# Tuning a nanobody against a Rhodospirillales heat-shock protein

The starting design was a nanobody (VHH) that sat against a heat-shock protein from Rhodospirillales, using its three CDR loops and part of its framework.

Target sequence: MAAGGDEDRDWQRLDKWLWCARVAKTRADCSRLVARGAVRLNRQPVDKPHAKLRPGDVMTLALGGPERGSVRVWRILALAGRRGPAPEARALYEDLTEPPPGAPPPAAP

Starting nanobody: QVQLQESGGGSVQAGGSLKLSCAASGRNFRILVMGWFRQAPGQDREFVATITLGEIASYADSVKGRFTISRDNAKNTGYLQMNSLKPEDTAVYYCAAVTVDLDDPGVVYRYWGQGTQVTVSS

Predicted structure:
Amino acid sequence: MAAGGDEDRDWQRLDKWLWCARVAKTRADCSRLVARGAVRLNRQPVDKPHAKLRPGDVMTLALGGPERGSVRVWRILALAGRRGPAPEARALYEDLTEPPPGAPPPAAP
Amino acid sequence: QVQLQESGGGSVQAGGSLKLSCAASGRNFRILVMGWFRQAPGQDREFVATITLGEIASYADSVKGRFTISRDNAKNTGYLQMNSLKPEDTAVYYCAAVTVDLDDPGVVYRYWGQGTQVTVSS
């Protein structure tokens, strides 16, 4: 692709983004999470690992099984250029499990 | 802790330009992601733009080609250049940042500014 082709894109493959965000250890595991229906984007179920993910999307992510799993609600802040260290991965999204914007952010831990 | 201060808002006619600034201040921190969100009356806060470590900027479809996000790491300041403004861009614009505490780099913090009003008249 010509230089700058990926820079014009405002979306990223869902499975790659999940891997860069350290949701699972391998891209294959991230693809399987999507295929199993673990992810919703903007409230809609998504089962295609290559689905387009954009900054501003709200993702619902169901991790673990129905009895012991947890549900995360994330706002996507940025697309990922690489799978970096854990702090870099956590910077790609905002955890919205708490009340929506308009409330003060939680105090620092 | 880190504090964010927006500036540069105001009123302009449609087709005009504004440049927003967001200055971050605090002790011993690094900004991993800086960005802008906006909220119009009666609407949810919506994503506008972000800029991250070593990555190109990302934009909402509604502003792509008209807005440009940038950052000056030496000043811990982010900027949003807004060109070809439309009445639909009228909103309170919030700066957001995700930082790491350099004294404890495993911990990230999220901050919001208090908002700056942008009003675009037709």
């Amino acid at each position: 692709m010509a230089a700058g082709g990926d820079e014009d894109r405002d979306w990223q493959r869902l499975d790659k983004w999940l891997w860069c965000a350290r949701v699972a250890k391998t891209r294959a595991d991230c693809s399987r999470l999507v295929a199993r229906g673990a992810v919703r984007l903007n409230r809609q179920p998504v089962d295609k690992p290559h689905a387009k993910l954009r900054p501003g999307d709200v993702m619902t992510l169901a991790l673990g099984g129905p009895e012991r799993g947890s549900v995360r609600v994330w706002r996507i802040l940025a697309l990922a250029g690489r799978r970096g260290p854990a702090p870099e991965a956590r910077a790609l999204y905002e955890d919205l499990t708490e009340p929506p914007p308009g409330a003060p952010p939680p105090a620092a831990p | 802790q880190v504090q964010l201060q927006e500036s540069g808002g105001g009123s302009v006619q449609a087709g005009g330009s504004l440049k927003l600034s967001c200055a971050a201040s605090g002790r011993n921190f690094r900004i991993l992601v800086m960005g802008w969100f906006r909220q119009a009356p009666g609407q949810d806060r919506e994503f506008v733009a972000t800029i991250t470590l070593g990555e190109i900027a990302s934009y909402a479809d509604s502003v792509k080609g008209r807005f440009t996000i940038s950052r000056d790491n030496a000043k811990n300041t982010g900027y949003l250049q807004m060109n070809s403004l439309k009445p639909e861009d009228t909103a309170v614009y919030y700066c957001a940042a995700v930082t790491v505490d350099l004294d404890d780099p495993g911990v990230v913090y999220r901050y919001w500014g208090q908002g700056t009003q942008v009003t675009v008249s037709s």

All structures and outcomes here came from computation, and none from experiment. Residues are numbered sequentially along each chain, not by an antibody scheme.

The binder's Leu32 and Val33 (CDR1) and Val98 and Val108 (CDR3) covered a helical patch formed by target Pro87 and Ala91. Nearby, binder Gly106 and Arg110 made hydrogen bonds to the target. In CDR2, Thr50 bonded to the backbone of target Leu77, and Ser58 rested on target Pro55. From the framework, Phe37 lay against target Arg75 and Phe47 against target Pro55 and Gly56, while Asp61 sat near the like charge of target Asp10.

Each candidate carried one or more replacements in the binder and was compared with its parent, the best design up to that point.

## The helical patch and its neighbouring loops

Editing the binder by Ser58Arg/Arg110Met was predicted to make it bind less strongly. In the parent, Ser58 touched target Pro55, while Arg110 bonded to the backbone of target Arg90 and Tyr93. Methionine cannot donate such bonds, but the candidate had no reliable pose, and neither replacement could be blamed alone.

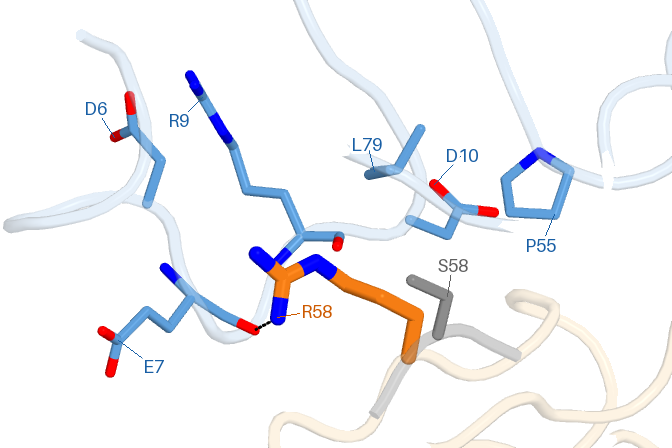
Ser58Arg, with the old side chain in gray, the new one in orange and target residues, including Arg9, Asp10 and Pro55, in blue. In every panel, a dashed line is a polar contact in that particular model; only those that persist from model to model count as bonds in the text.

The next change was Val33Ile, and the computed outcome for binding was a decline. Valine had rested against target Ala91. The candidate could not be placed with confidence, so crowding by the extra carbon remained only a possible cause.

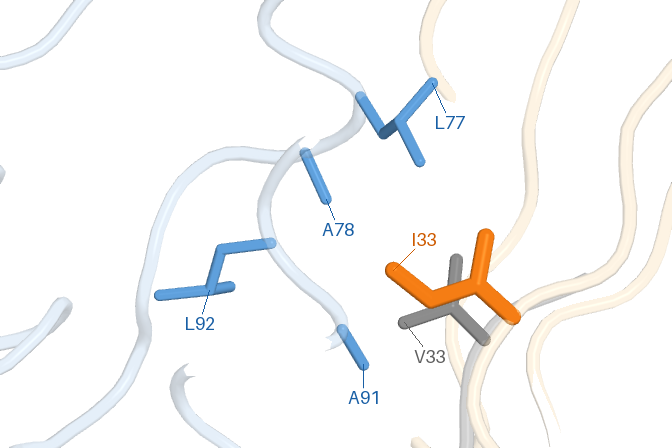
Val33Ile beside target Leu77, Ala78, Ala91 and Leu92.

According to the prediction, Val108Pro made the binder worse at holding the target. Valine had lain against the ring of target Pro87. Proline restricts the backbone and may have distorted CDR3, though no dependable structure emerged to show it.

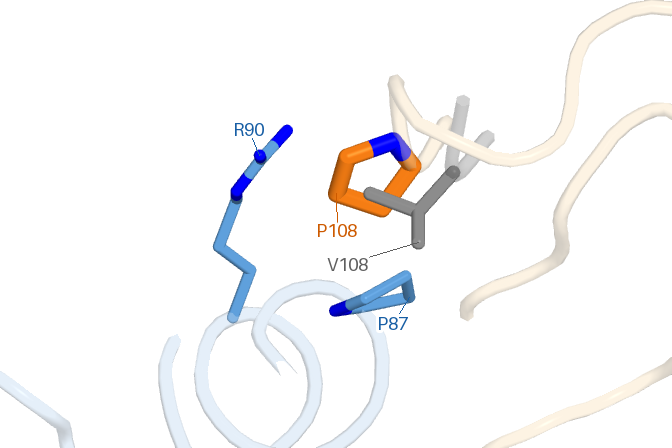
Val108Pro with target Pro87 and Arg90.

The bottom line on Thr50Phe/Val108Gln was poorer predicted binding. Phenylalanine removed the hydroxyl that bonded to target Leu77, and glutamine put a polar group where valine had met target Pro87. The pose was uncertain, and either could have been responsible.

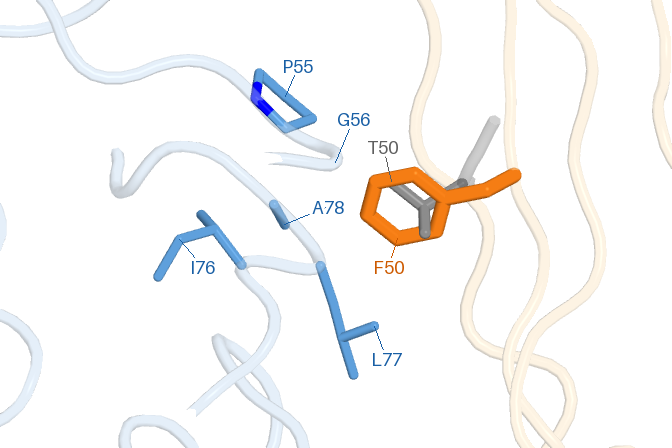
Thr50Phe among target Pro55, Gly56, Leu77 and Ala78.

When Arg110Leu was applied, predicted binding went up sharply. Leucine gave up the hydrogen bonds to target Arg90 and Tyr93 but kept the packing against target Glu94, and binder Ile56 gained contact with target Gly81. A compact nonpolar side chain may have fitted more easily than a long, charged one that is costly to remove from water. This candidate became the parent.

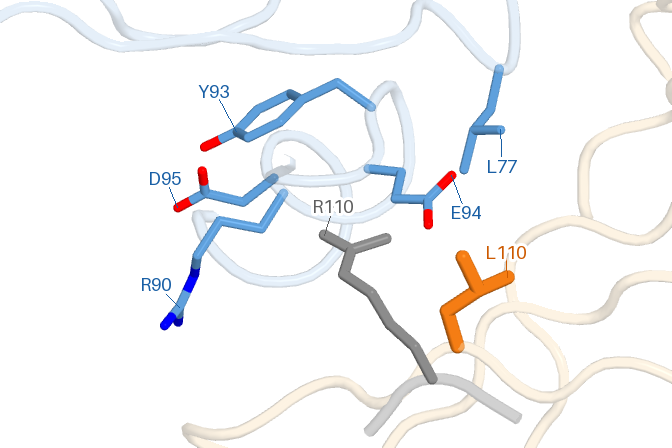
Arg110Leu near target Leu77, Arg90, Tyr93 and Glu94.

After Ser58Tyr/Leu110Pro, the modelled interface was plausibly far less stable. A bulky ring replaced the serine beside target Pro55, and proline replaced the leucine on target Glu94. Crowding or backbone strain could have contributed, but no trustworthy pose was available to distinguish them.

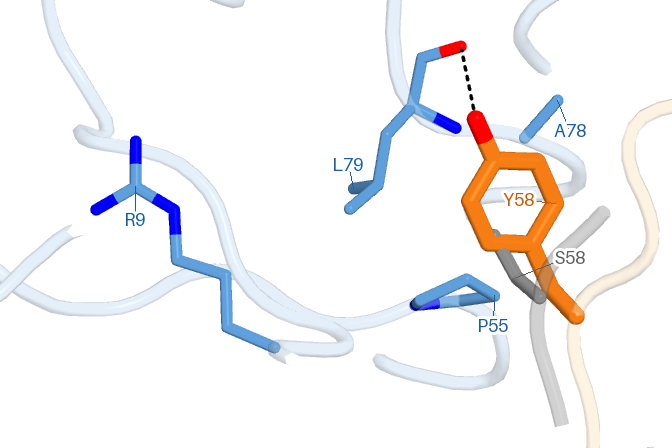
Ser58Tyr with target Arg9, Pro55, Ala78 and Leu79.

With Val33Met/Val108Asp, the binder was expected to bind much less strongly. In the parent, Val33 touched target Ala78 and Ala91, and Val108 touched target Pro87 and Arg90. The candidate's placement was unresolved; methionine may have been too long, or aspartate too polar to cover a proline ring.

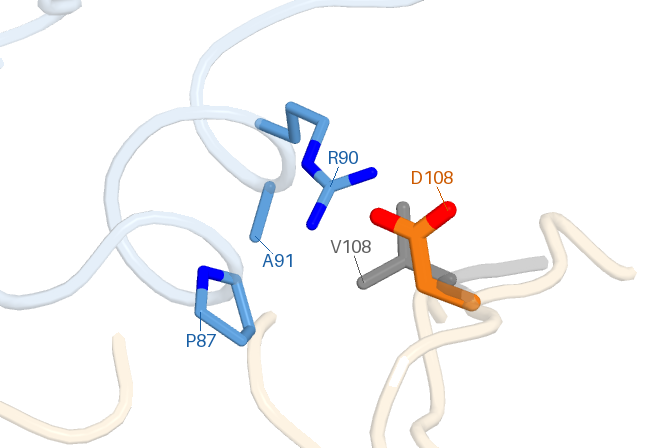
Val108Asp laid onto the parent's pose, with target Pro87, Arg90 and Ala91.

## The rim of the interface

The binder next received Val100Gln/Gly106Ser, and the predicted outcome was an improvement. Gln100 grazed target Pro87, whereas valine had made no steady contact, and Ser106 kept glycine's backbone hydrogen bond to target Arg90. Elsewhere, binder Leu32, Ile56 and Val108 lost their packing on target Pro87, Gly81 and Arg90, respectively. The contacts did not explain the gain, and both replacements were carried forward together.

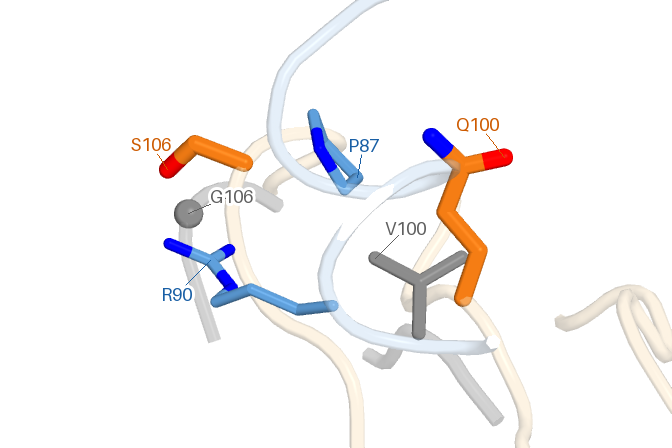
Val100Gln/Gly106Ser with target Pro87 and Arg90.

By the prediction, Gly54Asp left the binder about as good at holding the target as before. Glycine had no lasting contact, and aspartate only brushed target Arg82. Opposite charges that meet so loosely probably add little, and the parent was retained.

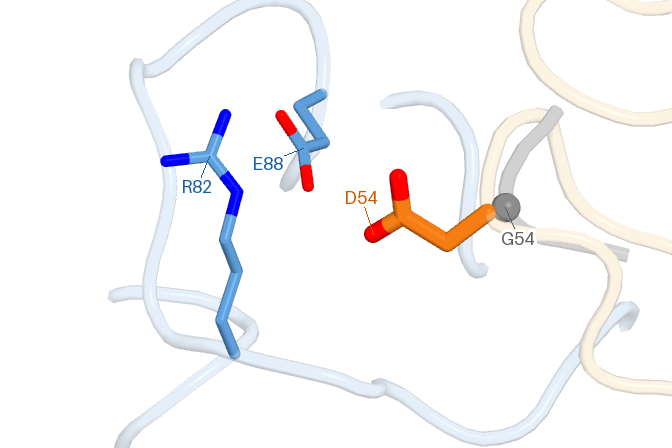
Gly54Asp with target Arg82 and Glu88.

For Ala57Ile, the computed verdict was improved binding. Alanine had skimmed target Asp10, and isoleucine lightly touched target Arg9 as well. The neighbouring binder residue, Ile56, gained packing against target Leu79 and Gly81, which suggested that the branched side chain helped by settling CDR2 against the target. This candidate became the parent.

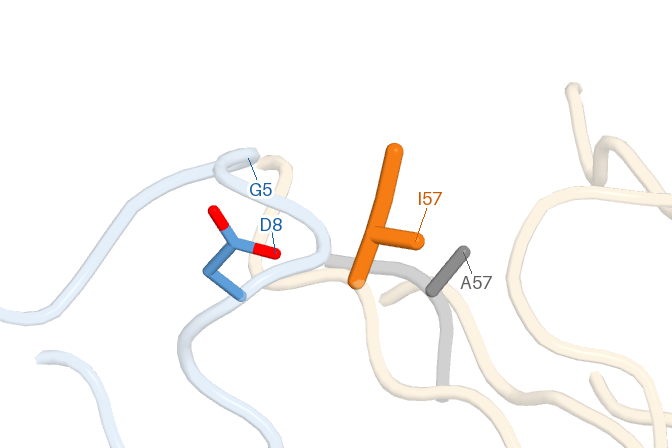
Ala57Ile with target Gly5 and Asp8.

## Around target Ala91, Leu77 and Asp10

Once Val98Gly was applied, predicted binding went down steeply. Valine had covered target Ala91, and glycine made no steady contact. Binder Leu32 and Val108 gained packing on the helical patch, but binder Phe37 lost target Arg75. Target Asp10 also lost its hydrogen bond with the backbone of binder Tyr59 and its packing with binder Lys64. Removing a small side chain apparently disturbed distant parts of the interface.

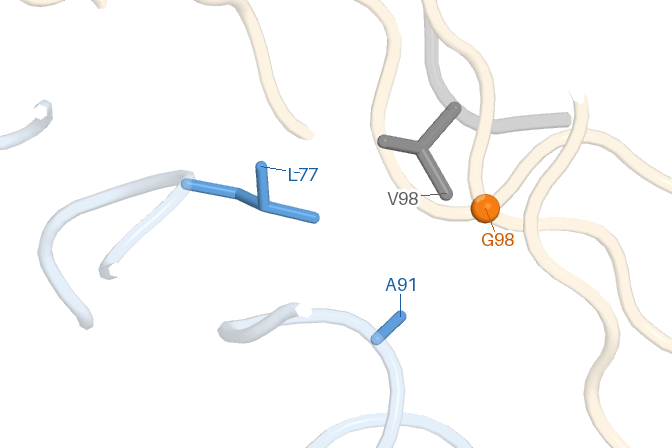
Val98Gly facing target Leu77 and Ala91.

The modelled interface after Glu55Phe was plausibly about as stable as before. Neither side chain made steady contact with the target, which probably explained why trading a charge for an aromatic ring mattered so little. The replacement was not kept.

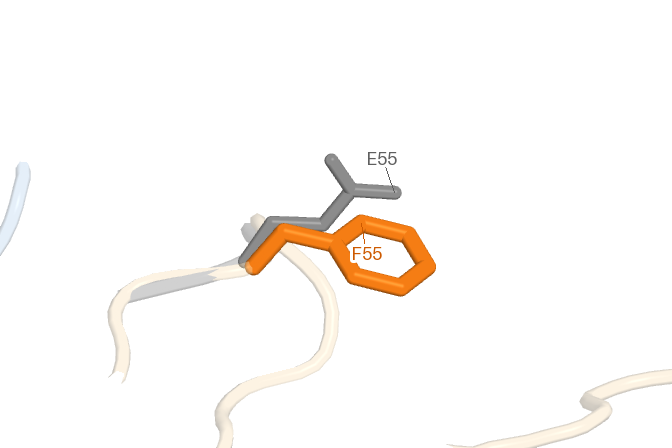
Glu55Phe, with the parent laid onto the new pose and no target residue close enough to draw.

Edited by Thr50Ile, the binder was predicted to bind far less strongly. Isoleucine lay against target Pro55, Leu77 and Ala78, but it lacked threonine's hydrogen bond to the target Leu77 backbone. The extra packing apparently could not pay for leaving a polar backbone group without its partner.

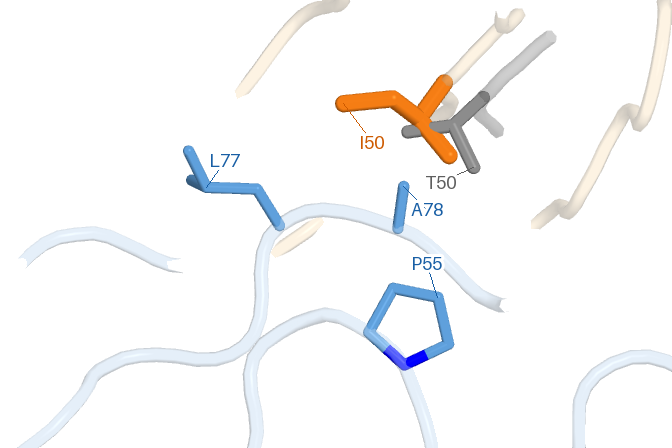
Thr50Ile against target Pro55, Leu77 and Ala78.

Another candidate carried Leu32Ala/Tyr59Gly, and the computed result was a decline in binding. Alanine scarcely reached target Ala91, which leucine had covered. Binder Gly59 kept the backbone bond to target Asp10, and binder Val108 gained contact with target Arg90. Thinner packing on the helix or a more flexible CDR2 could each have accounted for the loss.

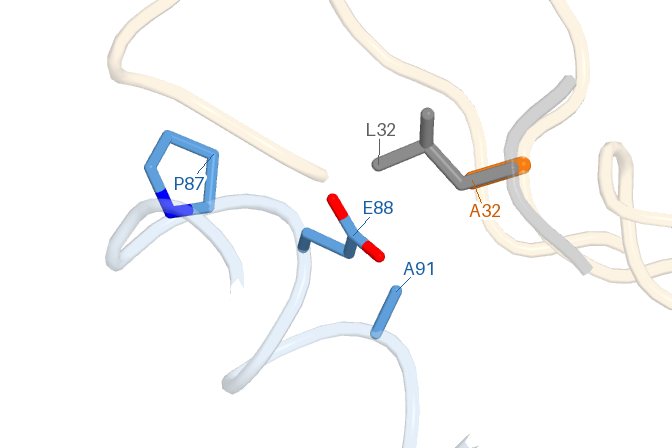
Leu32Ala beside target Pro87, Glu88 and Ala91.

According to the prediction, Tyr59Ile/Val98Glu made the binder much worse at holding the target. The parent's Tyr59 had bonded to target Asp10 through its backbone, and its Val98 had covered target Ala91. Burying a charge against alanine would be costly, but with paired replacements and no reliable pose, that explanation stayed tentative.

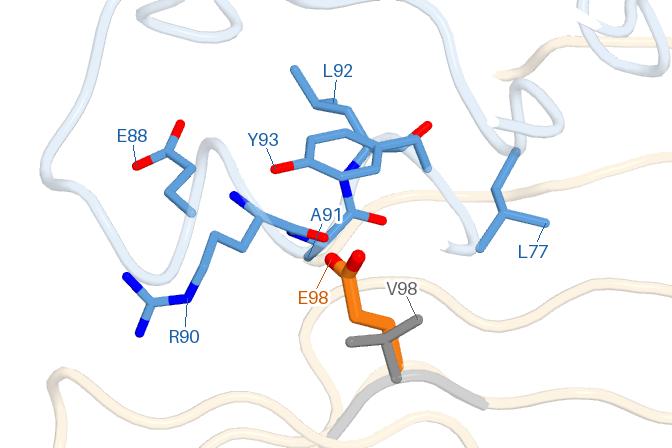
Val98Glu laid onto the parent's pose, near target Leu77, Glu88 and Ala91.

The bottom line on Ser58Lys was much poorer predicted binding. Serine had simply rested on target Pro55. Lysine also reached target Arg9 and Leu79 and bonded to the Arg9 backbone, while binder Trp112 gained a bond to target Glu94. However, binder Ile56 lost its packing, binder Tyr59 lost its bond to target Asp10, and binder Arg45 approached the like charge of target Arg75. The long side chain seemed to win new contacts at the expense of more useful ones.

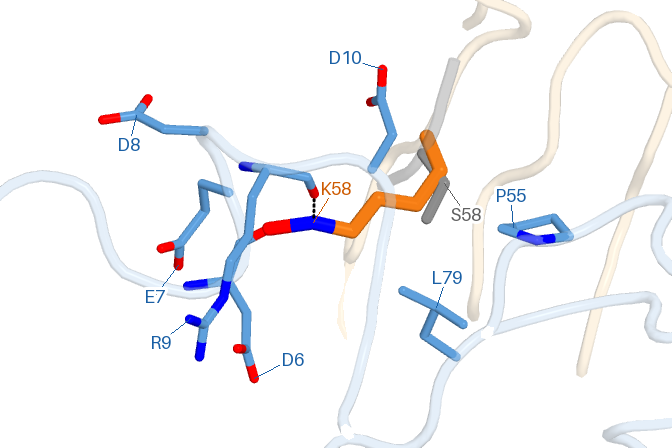
Ser58Lys among target Arg9, Asp10, Pro55 and Leu79.

With Thr50Gln applied, computed binding fell a long way. Glutamine can donate a hydrogen bond, but its polar group lies farther out than the threonine hydroxyl that met target Leu77. No convincing pose was found, though a need for a short polar side chain would also fit the phenylalanine and isoleucine results.

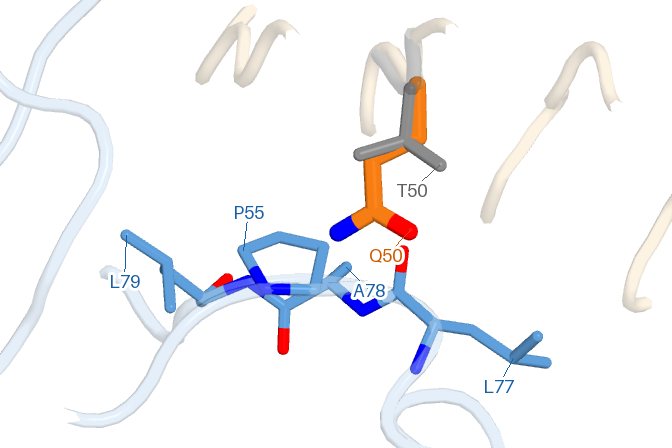
Thr50Gln laid onto the parent's pose, with target Pro55, Leu77, Ala78 and Leu79.

Following Ile57Tyr/Val98Trp, the modelled interface was plausibly much less stable. Tyrosine grazed target Glu7 in place of Arg9 and Asp10. Tryptophan reached beyond target Ala91 to Leu77 and Glu94 and bonded to the backbone of target Tyr93. The pose shifted, separating binder Val33 from target Ala78 and breaking the bond from binder Tyr59 to target Asp10. Either large ring may have forced the move.

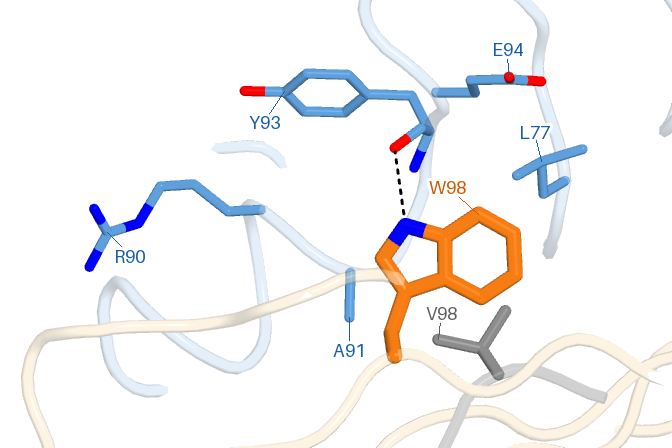
Val98Trp among target Leu77, Ala91, Tyr93 and Glu94.

Given Ser58Arg alone, the binder was expected to bind far less strongly. Arginine kept serine's contact with target Pro55, added packing on target Arg9, Asp10 and Leu79, and bonded to the backbone of target Glu7 and Arg9. As with lysine, however, binder Tyr59 lost its bond to target Asp10, suggesting that a long side chain here displaced that target loop.

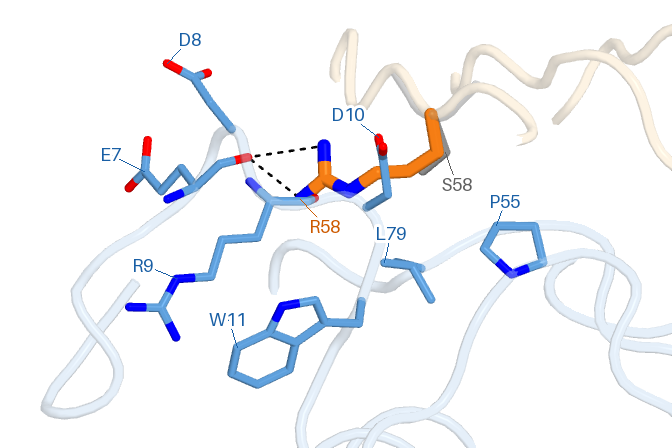
Ser58Arg with target Glu7, Arg9, Asp10, Pro55 and Leu79.

## The whole interface

The best design carried Ala57Ile/Val100Gln/Gly106Ser/Arg110Leu. It was predicted to bind far better than the start, and its interface was modelled with confidence.

Final nanobody: QVQLQESGGGSVQAGGSLKLSCAASGRNFRILVMGWFRQAPGQDREFVATITLGEIISYADSVKGRFTISRDNAKNTGYLQMNSLKPEDTAVYYCAAVTQDLDDPSVVYLYWGQGTQVTVSS

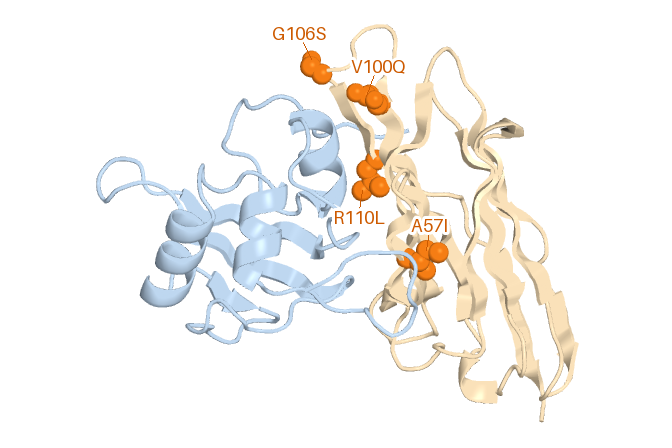
The final complex, with the target in pale blue, the binder in pale orange and side chains that differ from the start as orange spheres.

The predictions favored medium-sized nonpolar side chains over the target's Pro87 and Ala91, supplied by binder Leu32, Val33, Val98 and Val108. They strongly preferred leucine to arginine at binder position 110, against target Glu94. Binder Gln100 and Ser106 were favored as a pair, with the backbone bond to target Arg90 intact. Framework Phe37 and Phe47, never varied, provided aromatic packing around target Arg75 and Pro55.

In CDR2, the predictions favored threonine at position 50 for its bond to target Leu77, a small serine at 58, and isoleucine at 57, alongside Ile56 on target Leu79 and Gly81. In the final model, target Asp10 was held by the backbone of binder Tyr59 and a salt bridge from binder Lys64, while binder Asp61 paired with target Arg54.

The binder changes to avoid were long side chains at 58, loss of the hydroxyl at 50, glycine at 98, isoleucine at 33 and proline at 108. Charge or bulk at 98 also looked unfavorable, though each was tried only with another replacement. Added contacts never improved predicted binding when they cost the hydrogen bond to target Leu77 or Asp10.